# Editing a two-helix minibinder against a Bacillales nucleotidyltransferase domain

A leucine on one of the target's helices offers a greasy foothold at this site, with charged and polar residues spread around it. The target is a nucleotidyltransferase domain-containing protein from Bacillales, and the binder has 72 residues.

Target sequence: MTAIKSSQLDFVVNVMKDFKYPWLFAGGWSIDLGIGKVTRDHEDVDICIFREHALEVLLYFSEWTIYVAIPGEGRLELCQTLKDLDPPRYGLHLHRDHDFIEILLTDRSEDNILFRKNHHISMNYKQFVQEDSLNRKYVAPEW

Starting binder: NEARELLRRIVKELIENFISRLESRLKELKEEVKEGLSPEEAARKFAEIITEETKKFIRSAKKQLKRFAAQQ

Backbone model:
């Protein structure tokens, strides 16, 4: 299977190269990585990071402007404190110059990844994390 | 004490991020020297790396400690 080549993915890999905690490609790119080919134009790159590392995200991206998406309201607020990321908030929009990354904070309990809208729905960590031939990790597309 | 634990996490991560960035950039410089970068250019790049990362660390520490104080 031929590995997907994308400057968007390469950019995010480079940005995240010193991040010490698990992170995965998510959203539309996770689907294409799971299929093994590009199936559409991607405007943005989504990545998944577990919520227990939200503080470390703020520290790692200290030089970026971070907005939090407000569920159900279609608007963003500037992230000012760690408490601004408390549930039900989960979507971070990170800007630096013309660069943009979206982070989706995902809940887990030990090795069980919890579905945001219903914590009774879960997936095991090993099933949740997939990897392509270039060792890029991504969220299981069925998620 | 929750505030004390949060401060410990912040300080620890600030220091670890600083060290990790230095190690990453100095490893890259070492590879450039192996590939033929001149001693003069290597010295200039070393000074740039130290200066840039130190300034980032200071800015980040100030920003994150302000956030910590605002949350208290």
């Amino acid at each position: 299977m031929t590995a997907i080549k994308s400057s968007q993915l390469d950019f995010v890999v480079n940005v995240m190269k010193d991040f010490k905690y698990p992170w995965l490609f998510a959203g539309g790119w996770s689907i294409d990585l799971g299929i093994g080919k590009v199936t559409r134009d991607h405007e943005d790159v989504d990545i998944c990071i577990f919520r227990e590392h939200a503080l470390e995200v703020l520290l790692y991206f200290s030089e970026w402007t971070i907005y939090v998406a407000i569920p159900g309201e279609g608007r963003l607020e500037l992230c000012q404190t760690l408490k601004d990321l408390d549930p039900p908030r989960y979507g971070l929009h990170l800007h630096r110059d013309h660069d943009f990354i979206e982070i989706l904070l995902t809940d887990r309990s030990e090795d069980n990844i919890l579905f945001r809208k219903n914590h009774h729905i879960s997936m095991n960590y090993k099933q949740f994390v997939q990897e392509d031939s270039l060792n890029r990790k991504y969220v299981a597309p069925e998620w | 004490n929750e505030a004390r634990e949060l401060l410990r996490r912040i300080v620890k991560e600030l220091i670890e991020n600083f060290i990790s960035r230095l190690e990453s950039r100095l490893k890259e410089l070492k590879e450039e020297v192996k590939e033929g970068l001149s001693p003069e250019e290597a010295a200039r790049k070393f000074a740039e790396i130290i200066t840039e990362e130190t300034k980032k660390f200071i800015r980040s520490a100030k920003k994150q400690l302000k956030r910590f104080a605002a949350q208290q």

All structures and outcomes here come from computation, and none is measured. That leucine is the target's L55, and the binder's first helix lies against it. The second helix runs past the target's S62 toward Q80 through K83. Each step edits the binder and is compared with the parent, meaning the best design up to that point.

## Step 1: R9K/Q64R

R9, on the first helix, rests against the target's L55 and forms a salt bridge with its E56. Q64, on the second, leans on the target's L59 and hydrogen-bonds to S62 and the L58 backbone. Where R9K/Q64R is made, predicted affinity falls steeply, and the parent stays.

The variant has no reliable placement. Lysine keeps the charge at position 9, so the likelier problem is an arginine too long for glutamine's hydrogen bonds, though the edits aren't separated.

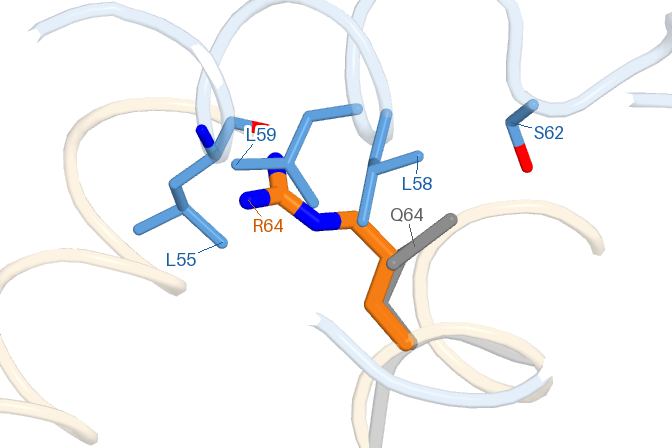
Q64R laid onto the parent's pose near the target's L55, L58, L59 and S62, with the old side chain gray, the new one orange and target residues blue. In every panel, a dashed line is a polar contact in that particular model; the text goes by what most predictions agree on, which may be fewer bonds.

## Step 2: R9W/Q64N

The same residues change: R9, beside the target's L55 and E56, and Q64, beside its L58, L59 and S62. R9W/Q64N, applied to this binder, yields a much looser predicted binder and is dropped.

Again the docking is uncertain. Tryptophan cannot make the salt bridge, and asparagine keeps the amide but may be a carbon too short to reach its partners.

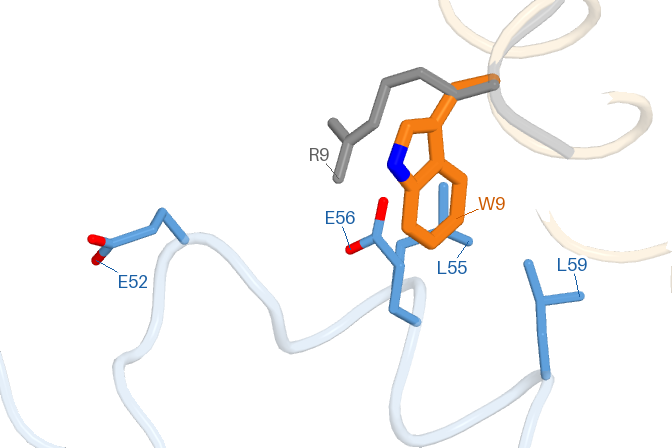
R9W laid onto the parent's pose, with the target's E52, L55, E56 and L59.

## Step 3: S20V/A70K

S20, on the first helix, only grazes the target's D18, and A70, near the end of the second, only grazes its T81. S20V/A70K is expected to improve binding, and this becomes the parent.

V20 now sits against the target's D18 and K70 against its T81, while the binder's Q71 gains a hydrogen bond to the K83 backbone. The larger side chains plausibly fill gaps at separate edges of the interface. Either could account for the gain.

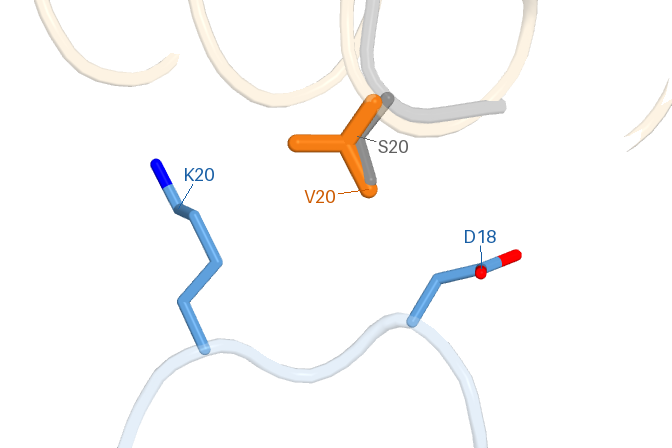
S20V beside the target's D18 and K20.

## Step 4: E13W/N17E

On the first helix, E13 forms a salt bridge with the target's K20, hydrogen-bonds to Y21 and touches L59, but also sits against the like-charged E56. The binder's N17 brushes the target's K20, L59 and Y60. With E13W/N17E, modelled affinity drops sharply, so the parent is kept.

No dependable complex emerges. An indole may be too bulky here, and the new acid at position 17 could contribute too.

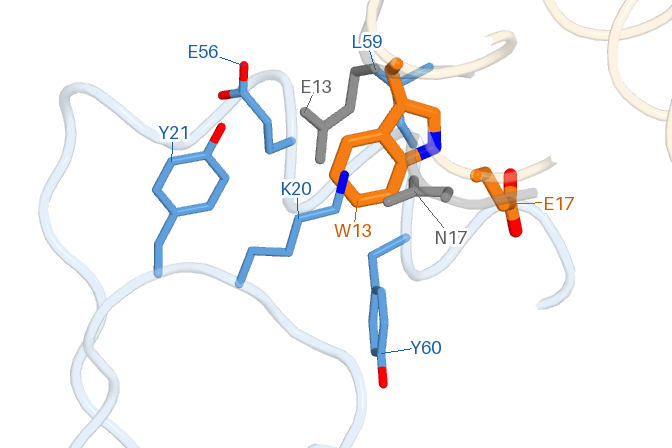
E13W/N17E with the target's K20, Y21, E56, L59 and Y60.

## Step 5: K55Q/R67M

Both positions are on the second helix. The binder's K55 has no lasting target contact, while R67 lies along the target's L58, Q80 and T81 and hydrogen-bonds to the Q80 backbone. K55Q/R67M yields a binder predicted to be about equivalent to the parent, and it isn't carried forward.

Q55 stays out of contact. M67 keeps the packing with the target's Q80 and T81 but loses L58 and the hydrogen bond. This suggests that a long aliphatic chain supplies much of what position 67 contributes.

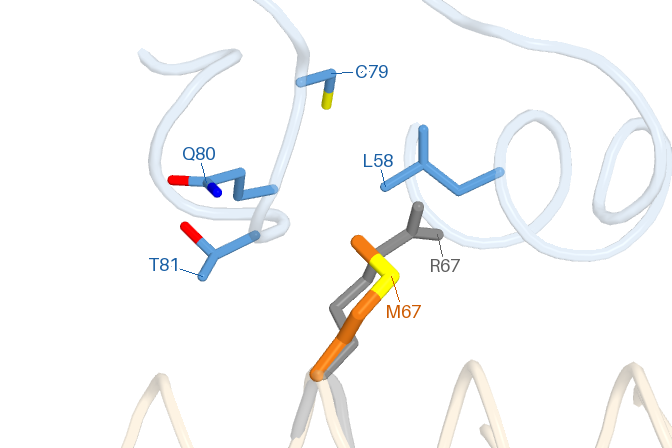
R67M with the target's L58, C79, Q80 and T81.

## Step 6: R21M/E28D

On the first helix, R21 pairs with the target's D18, although the positive K17 is close by. The binder's E28 pairs with that same lysine. R21M/E28D is expected to weaken binding, and the parent stands.

M21 still touches the target's D18 but has no charge to offer, and the shorter D28 loses touch with the target. Giving up these salt bridges seems to cost more than easing the repulsion returns.

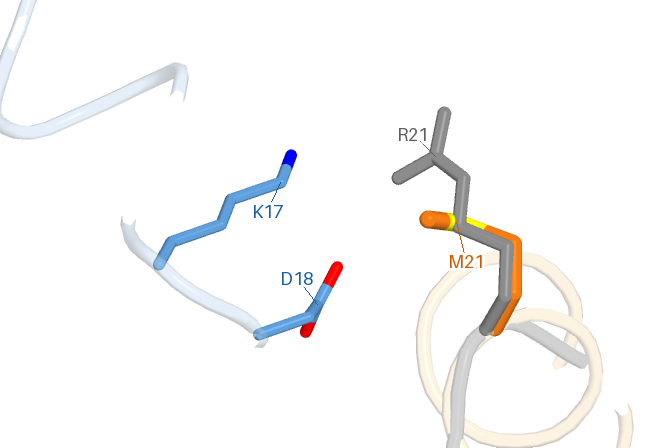
R21M beside the target's K17 and D18.

## Step 7: L6I/K70T

L6, early in the first helix, nestles against the target's L55, and K70 rests on its T81. Where L6I/K70T is made, computed affinity slips, and both edits are discarded.

I6 only skims the target's L55, and T70 makes no stable contact. The binder's I10 picks up the target's L59, but L14 loses it, and Q64 and Q71 lose their bonds to the target backbone at L58 and L82, respectively. Both β-branched replacements probably lack the reach of the originals.

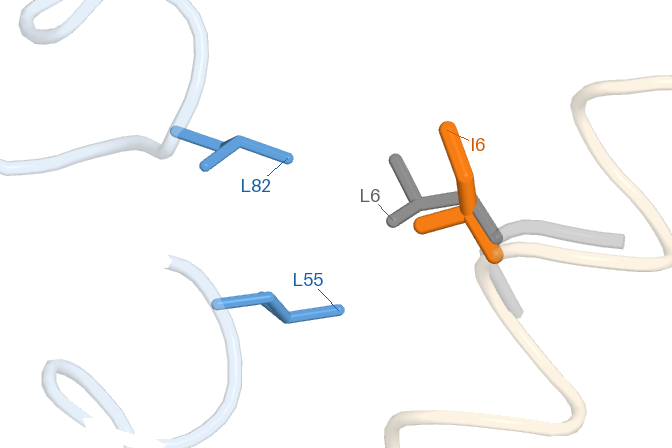
L6I with the target's L55 and L82.

## Step 8: E13L/Q64V

E13 sits among the target's K20, Y21, E56 and L59, and Q64 hydrogen-bonds to its S62 and L58 backbone. E13L/Q64V yields a far looser binder in the prediction and is set aside.

The binder finds no convincing position. Valine cannot make glutamine's side-chain hydrogen bonds, which might be enough to explain this, so we learn little about leucine at 13.

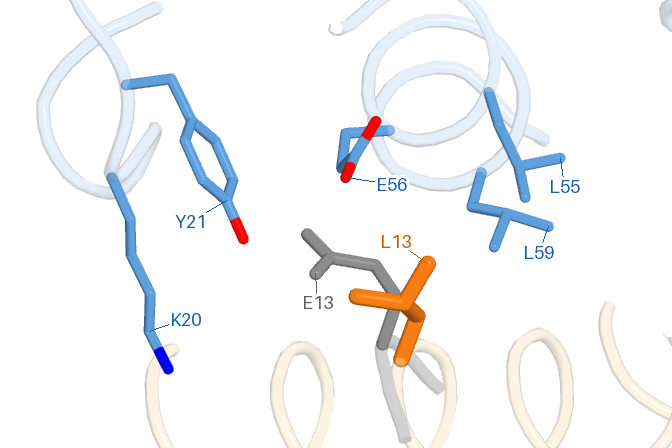
E13L with the target's K20, Y21, L55, E56 and L59.

## Step 9: E13F/E28W

These acids each form a salt bridge with a target lysine, E13 with K20 and E28 with K17. E13F/E28W is expected to weaken binding severely, leaving the parent in place.

The pose is unresolved. Neither aromatic ring can replace a charge pair, and phenylalanine may crowd position 13 much as tryptophan might.

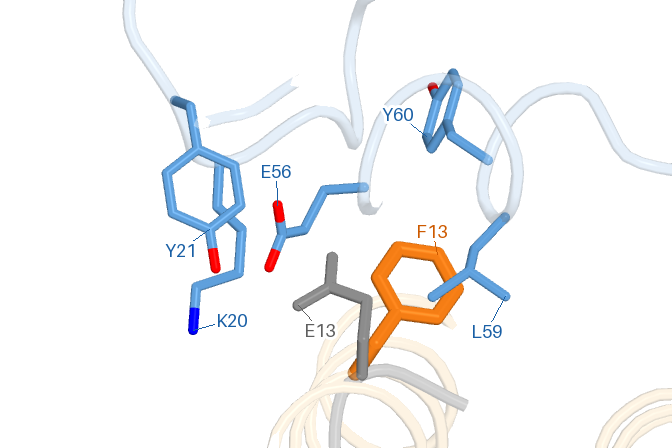
E13F with the target's K20, Y21, E56, L59 and Y60.

## Step 10: I10L/R59K

I10, on the first helix, contacts the target's L55. The binder's R59, on the second, forms a salt bridge with the target's E63. With I10L/R59K, predicted affinity plunges, and the parent is retained.

Both swaps are conservative, yet no trustworthy pose results. Isoleucine's shape or arginine's reach may matter, but there are no new contacts to tell us which.

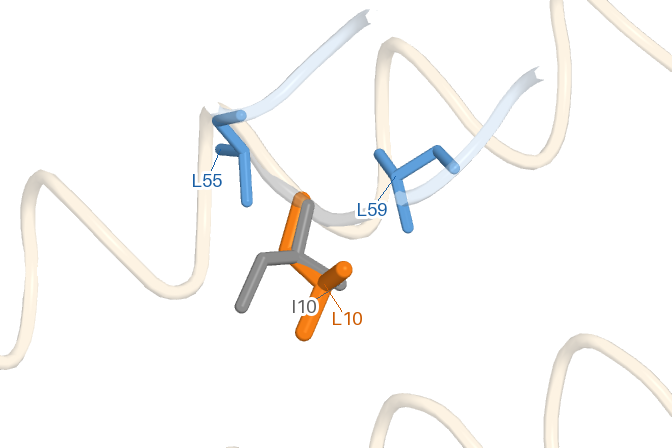
I10L beside the target's L55 and L59.

## Step 11: E13G/A69L

E13 has favorable contacts with the target's K20, Y21 and L59, and an unfavorable neighbor in its E56. A69, on the second helix, has no regular target contact. E13G/A69L yields a much tighter predicted binder and becomes the parent.

G13 just brushes the target's L59, L69 makes no consistent contact, and the binder's L14 loses its packing with L59. The contacts gained and lost don't readily explain the result. Glycine may relieve crowding and repulsion from the target's E56, which would fit the poor showing of variants with W, L or F here. Leucine at 69 might instead help within the binder, and neither edit is tested alone.

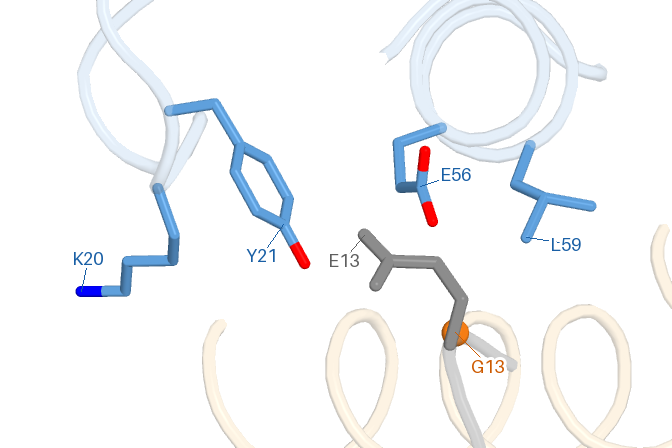
E13G with the target's K20, Y21, E56 and L59.

## Step 12: L6V/Q71E

L6 contacts the target's L55. Q71, at the tip of the second helix, touches the target's T81 and K83 and hydrogen-bonds to the backbone of L82 and K83. L6V/Q71E is expected to weaken binding and isn't kept.

E71 preserves those contacts and adds packing with the target's L82, and R67 regains its bond to the Q80 backbone. V6, however, scarcely reaches L55. That echoes L6I and makes position 6 the likelier cause.

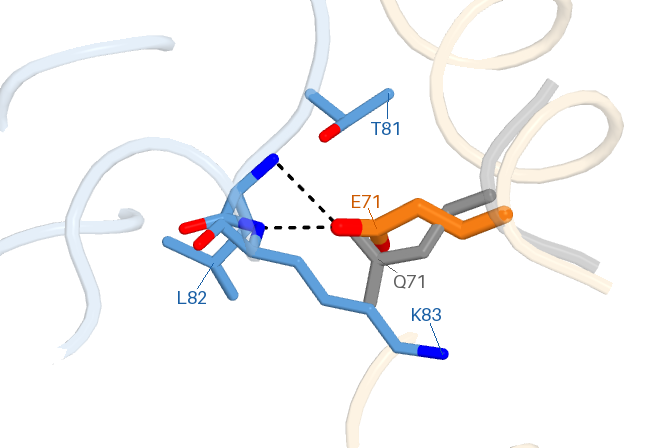
Q71E with the target's T81, L82 and K83.

## Step 13: F57A/S60K

On the second helix, F57 has no persistent target contact, and S60 hydrogen-bonds to the target's S62. Where F57A/S60K is made, modelled affinity falls a long way, and the parent stays.

The complex is poorly defined. Lysine may not fit where serine does, and removing the phenylalanine could loosen the binder's own helix packing.

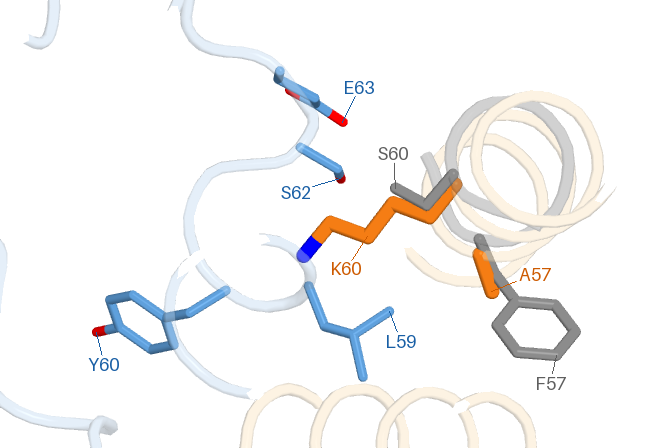
F57A/S60K with the target's L59, Y60, S62 and E63.

## Step 14: I10V/Q64T

I10 touches the target's L55, while Q64 contacts its L58, L59 and S62. I10V/Q64T yields a far looser computed binder and is dropped.

V10 still meets the target's L55 and T64 its L59, but glutamine's hydrogen bonds are gone. L6, R67 and K70 lose the target's L55, L58 and T81, respectively. New contacts from N17 to the target's Y60 and from R67 to its Q80 backbone don't compensate. Threonine is probably too short, consistent with position 64 needing a precisely placed amide.

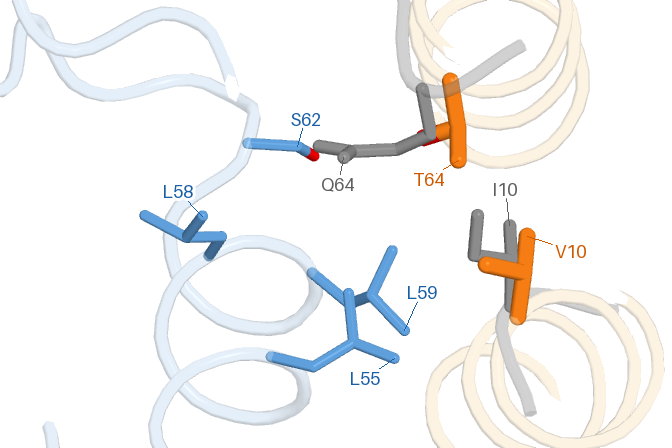
I10V/Q64T with the target's L55, L58, L59 and S62.

## Step 15: R67Q/Q71K

R67 lies across the target's L58, Q80 and T81, and Q71 bonds to its backbone at L82 and K83. R67Q/Q71K is expected to weaken binding greatly, so the parent is unchanged.

Q67 keeps the target's Q80 and T81, and K71 keeps only T81. Q64 loses its hydrogen bonds and K70 its packing, although N17 gains contacts with the target's L59 and Y60. Since M67 was tolerated with similar contacts, I suspect position 71. Lysine cannot accept hydrogen bonds, and it brings positive charge near the target's K83.

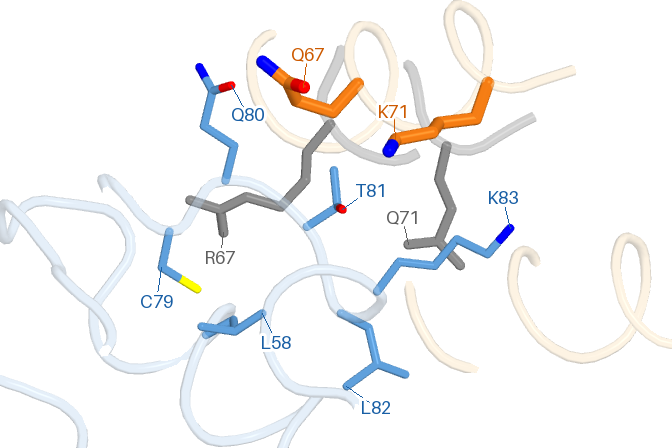
R67Q/Q71K with the target's L58 and C79 through K83.

## Step 16: L14Y/S60A

L14, on the first helix, now only grazes the target's L59, and S60 hydrogen-bonds to its S62. With L14Y/S60A, predicted affinity drops heavily, and the edits are discarded.

There is no credible docking to inspect. Alanine removes the bonding hydroxyl, and tyrosine may be too large at 14. Both variants that replace S60 fare badly, though each has a second edit.

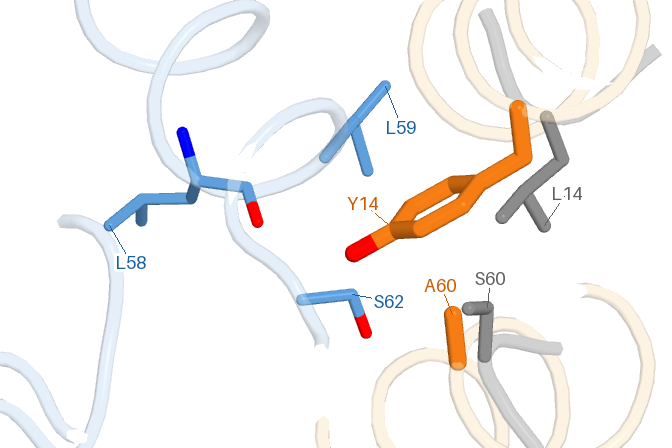
L14Y/S60A laid onto the parent's pose, with the target's L58, L59 and S62.

## Step 17: L6F/I10V

L6 and I10, a helical turn apart, both press against the target's L55. L6F/I10V yields a much looser predicted binder, and the parent remains.

Both new residues touch the target's L55, and F6 also reaches its L82. Yet Q64 loses its hydrogen bonds, and R67 loses the target's T81 while gaining a bond to the Q80 backbone. The ring may nudge the binder out of register, but I10V also appears in step 14 and could be responsible.

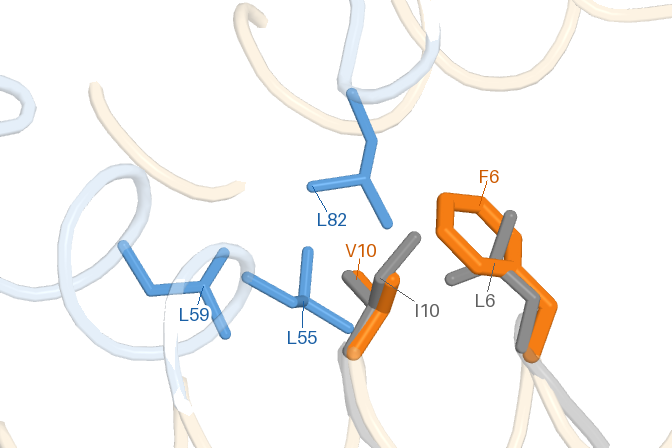
L6F/I10V with the target's L55, L59 and L82.

## Step 18: K70Q/Q71R

K70 rests on the target's T81, and Q71 holds the backbone of its L82 and K83. K70Q/Q71R is expected to weaken binding substantially and isn't adopted.

Q70 falls out of contact. R71 hydrogen-bonds to the target's T81 and forms a salt bridge with D84, but gives up the backbone bonds. Q64 and R67 both lose contacts with the target's L58, despite gains from N17 to Y60 and from R67 to the Q80 backbone. As with Q71K, losing the backbone grip seems to unsettle the second helix.

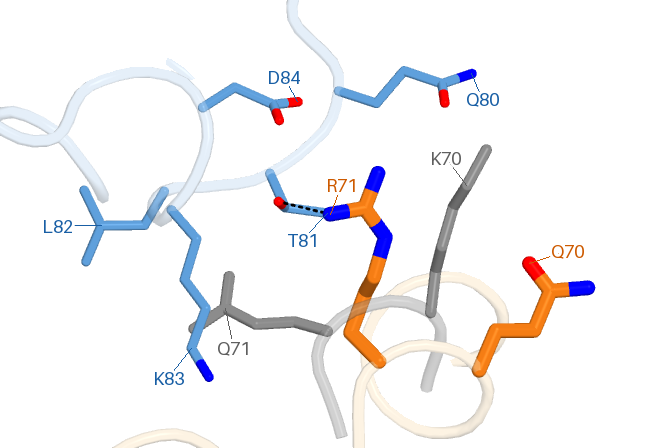
K70Q/Q71R with the target's Q80 through D84.

## What the target wants

The best design is the one from step 11. It carries E13G/S20V/A69L/A70K and is predicted to bind far better than the starting binder, with a confidently modelled interface.

Final binder: NEARELLRRIVKGLIENFIVRLESRLKELKEEVKEGLSPEEAARKFAEIITEETKKFIRSAKKQLKRFLKQQ

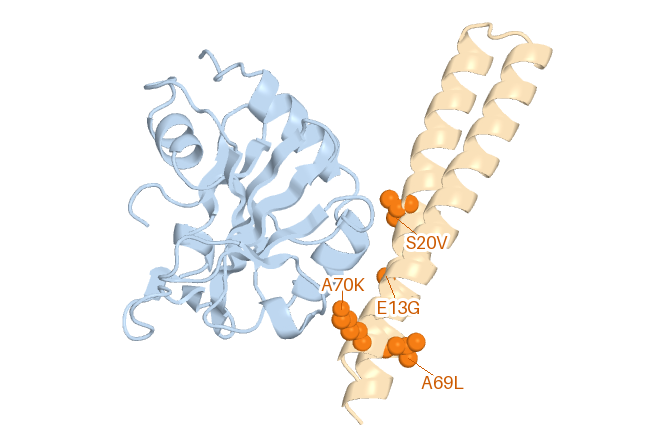
The final complex, with the target pale blue, the binder pale orange and side chains that differ from the start as orange spheres.

Because all edits come in pairs, the preferences at single positions are inferences. On the first helix, the predictions favor L6 and I10 against the target's L55, with R9 covering that leucine and pairing with E56. Further along, they favor V20 against the target's D18, and the salt bridges from R21 to D18 and from E28 to K17. Glycine at 13, together with leucine at 69, is preferred to the starting pair.

On the second helix, they favor well-placed polar groups. R59 pairs with the target's E63, S60 bonds to its S62, and K63 bonds to the backbone of its S62 and W64. Glutamine suits position 64, where it reaches the target's L58 backbone and S62, and position 71, where it reaches the L82 and K83 backbone. Long side chains suit the target's Q80 and T81, with arginine or methionine at 67 and lysine at 70.

The predictions argue against bulk at 13, reshaping 6 or 10, replacing S60 or Q64, shortening 70 and putting a positive charge at 71. Conservative swaps are not automatically safe here, and a new contact can come at the expense of hydrogen bonds elsewhere.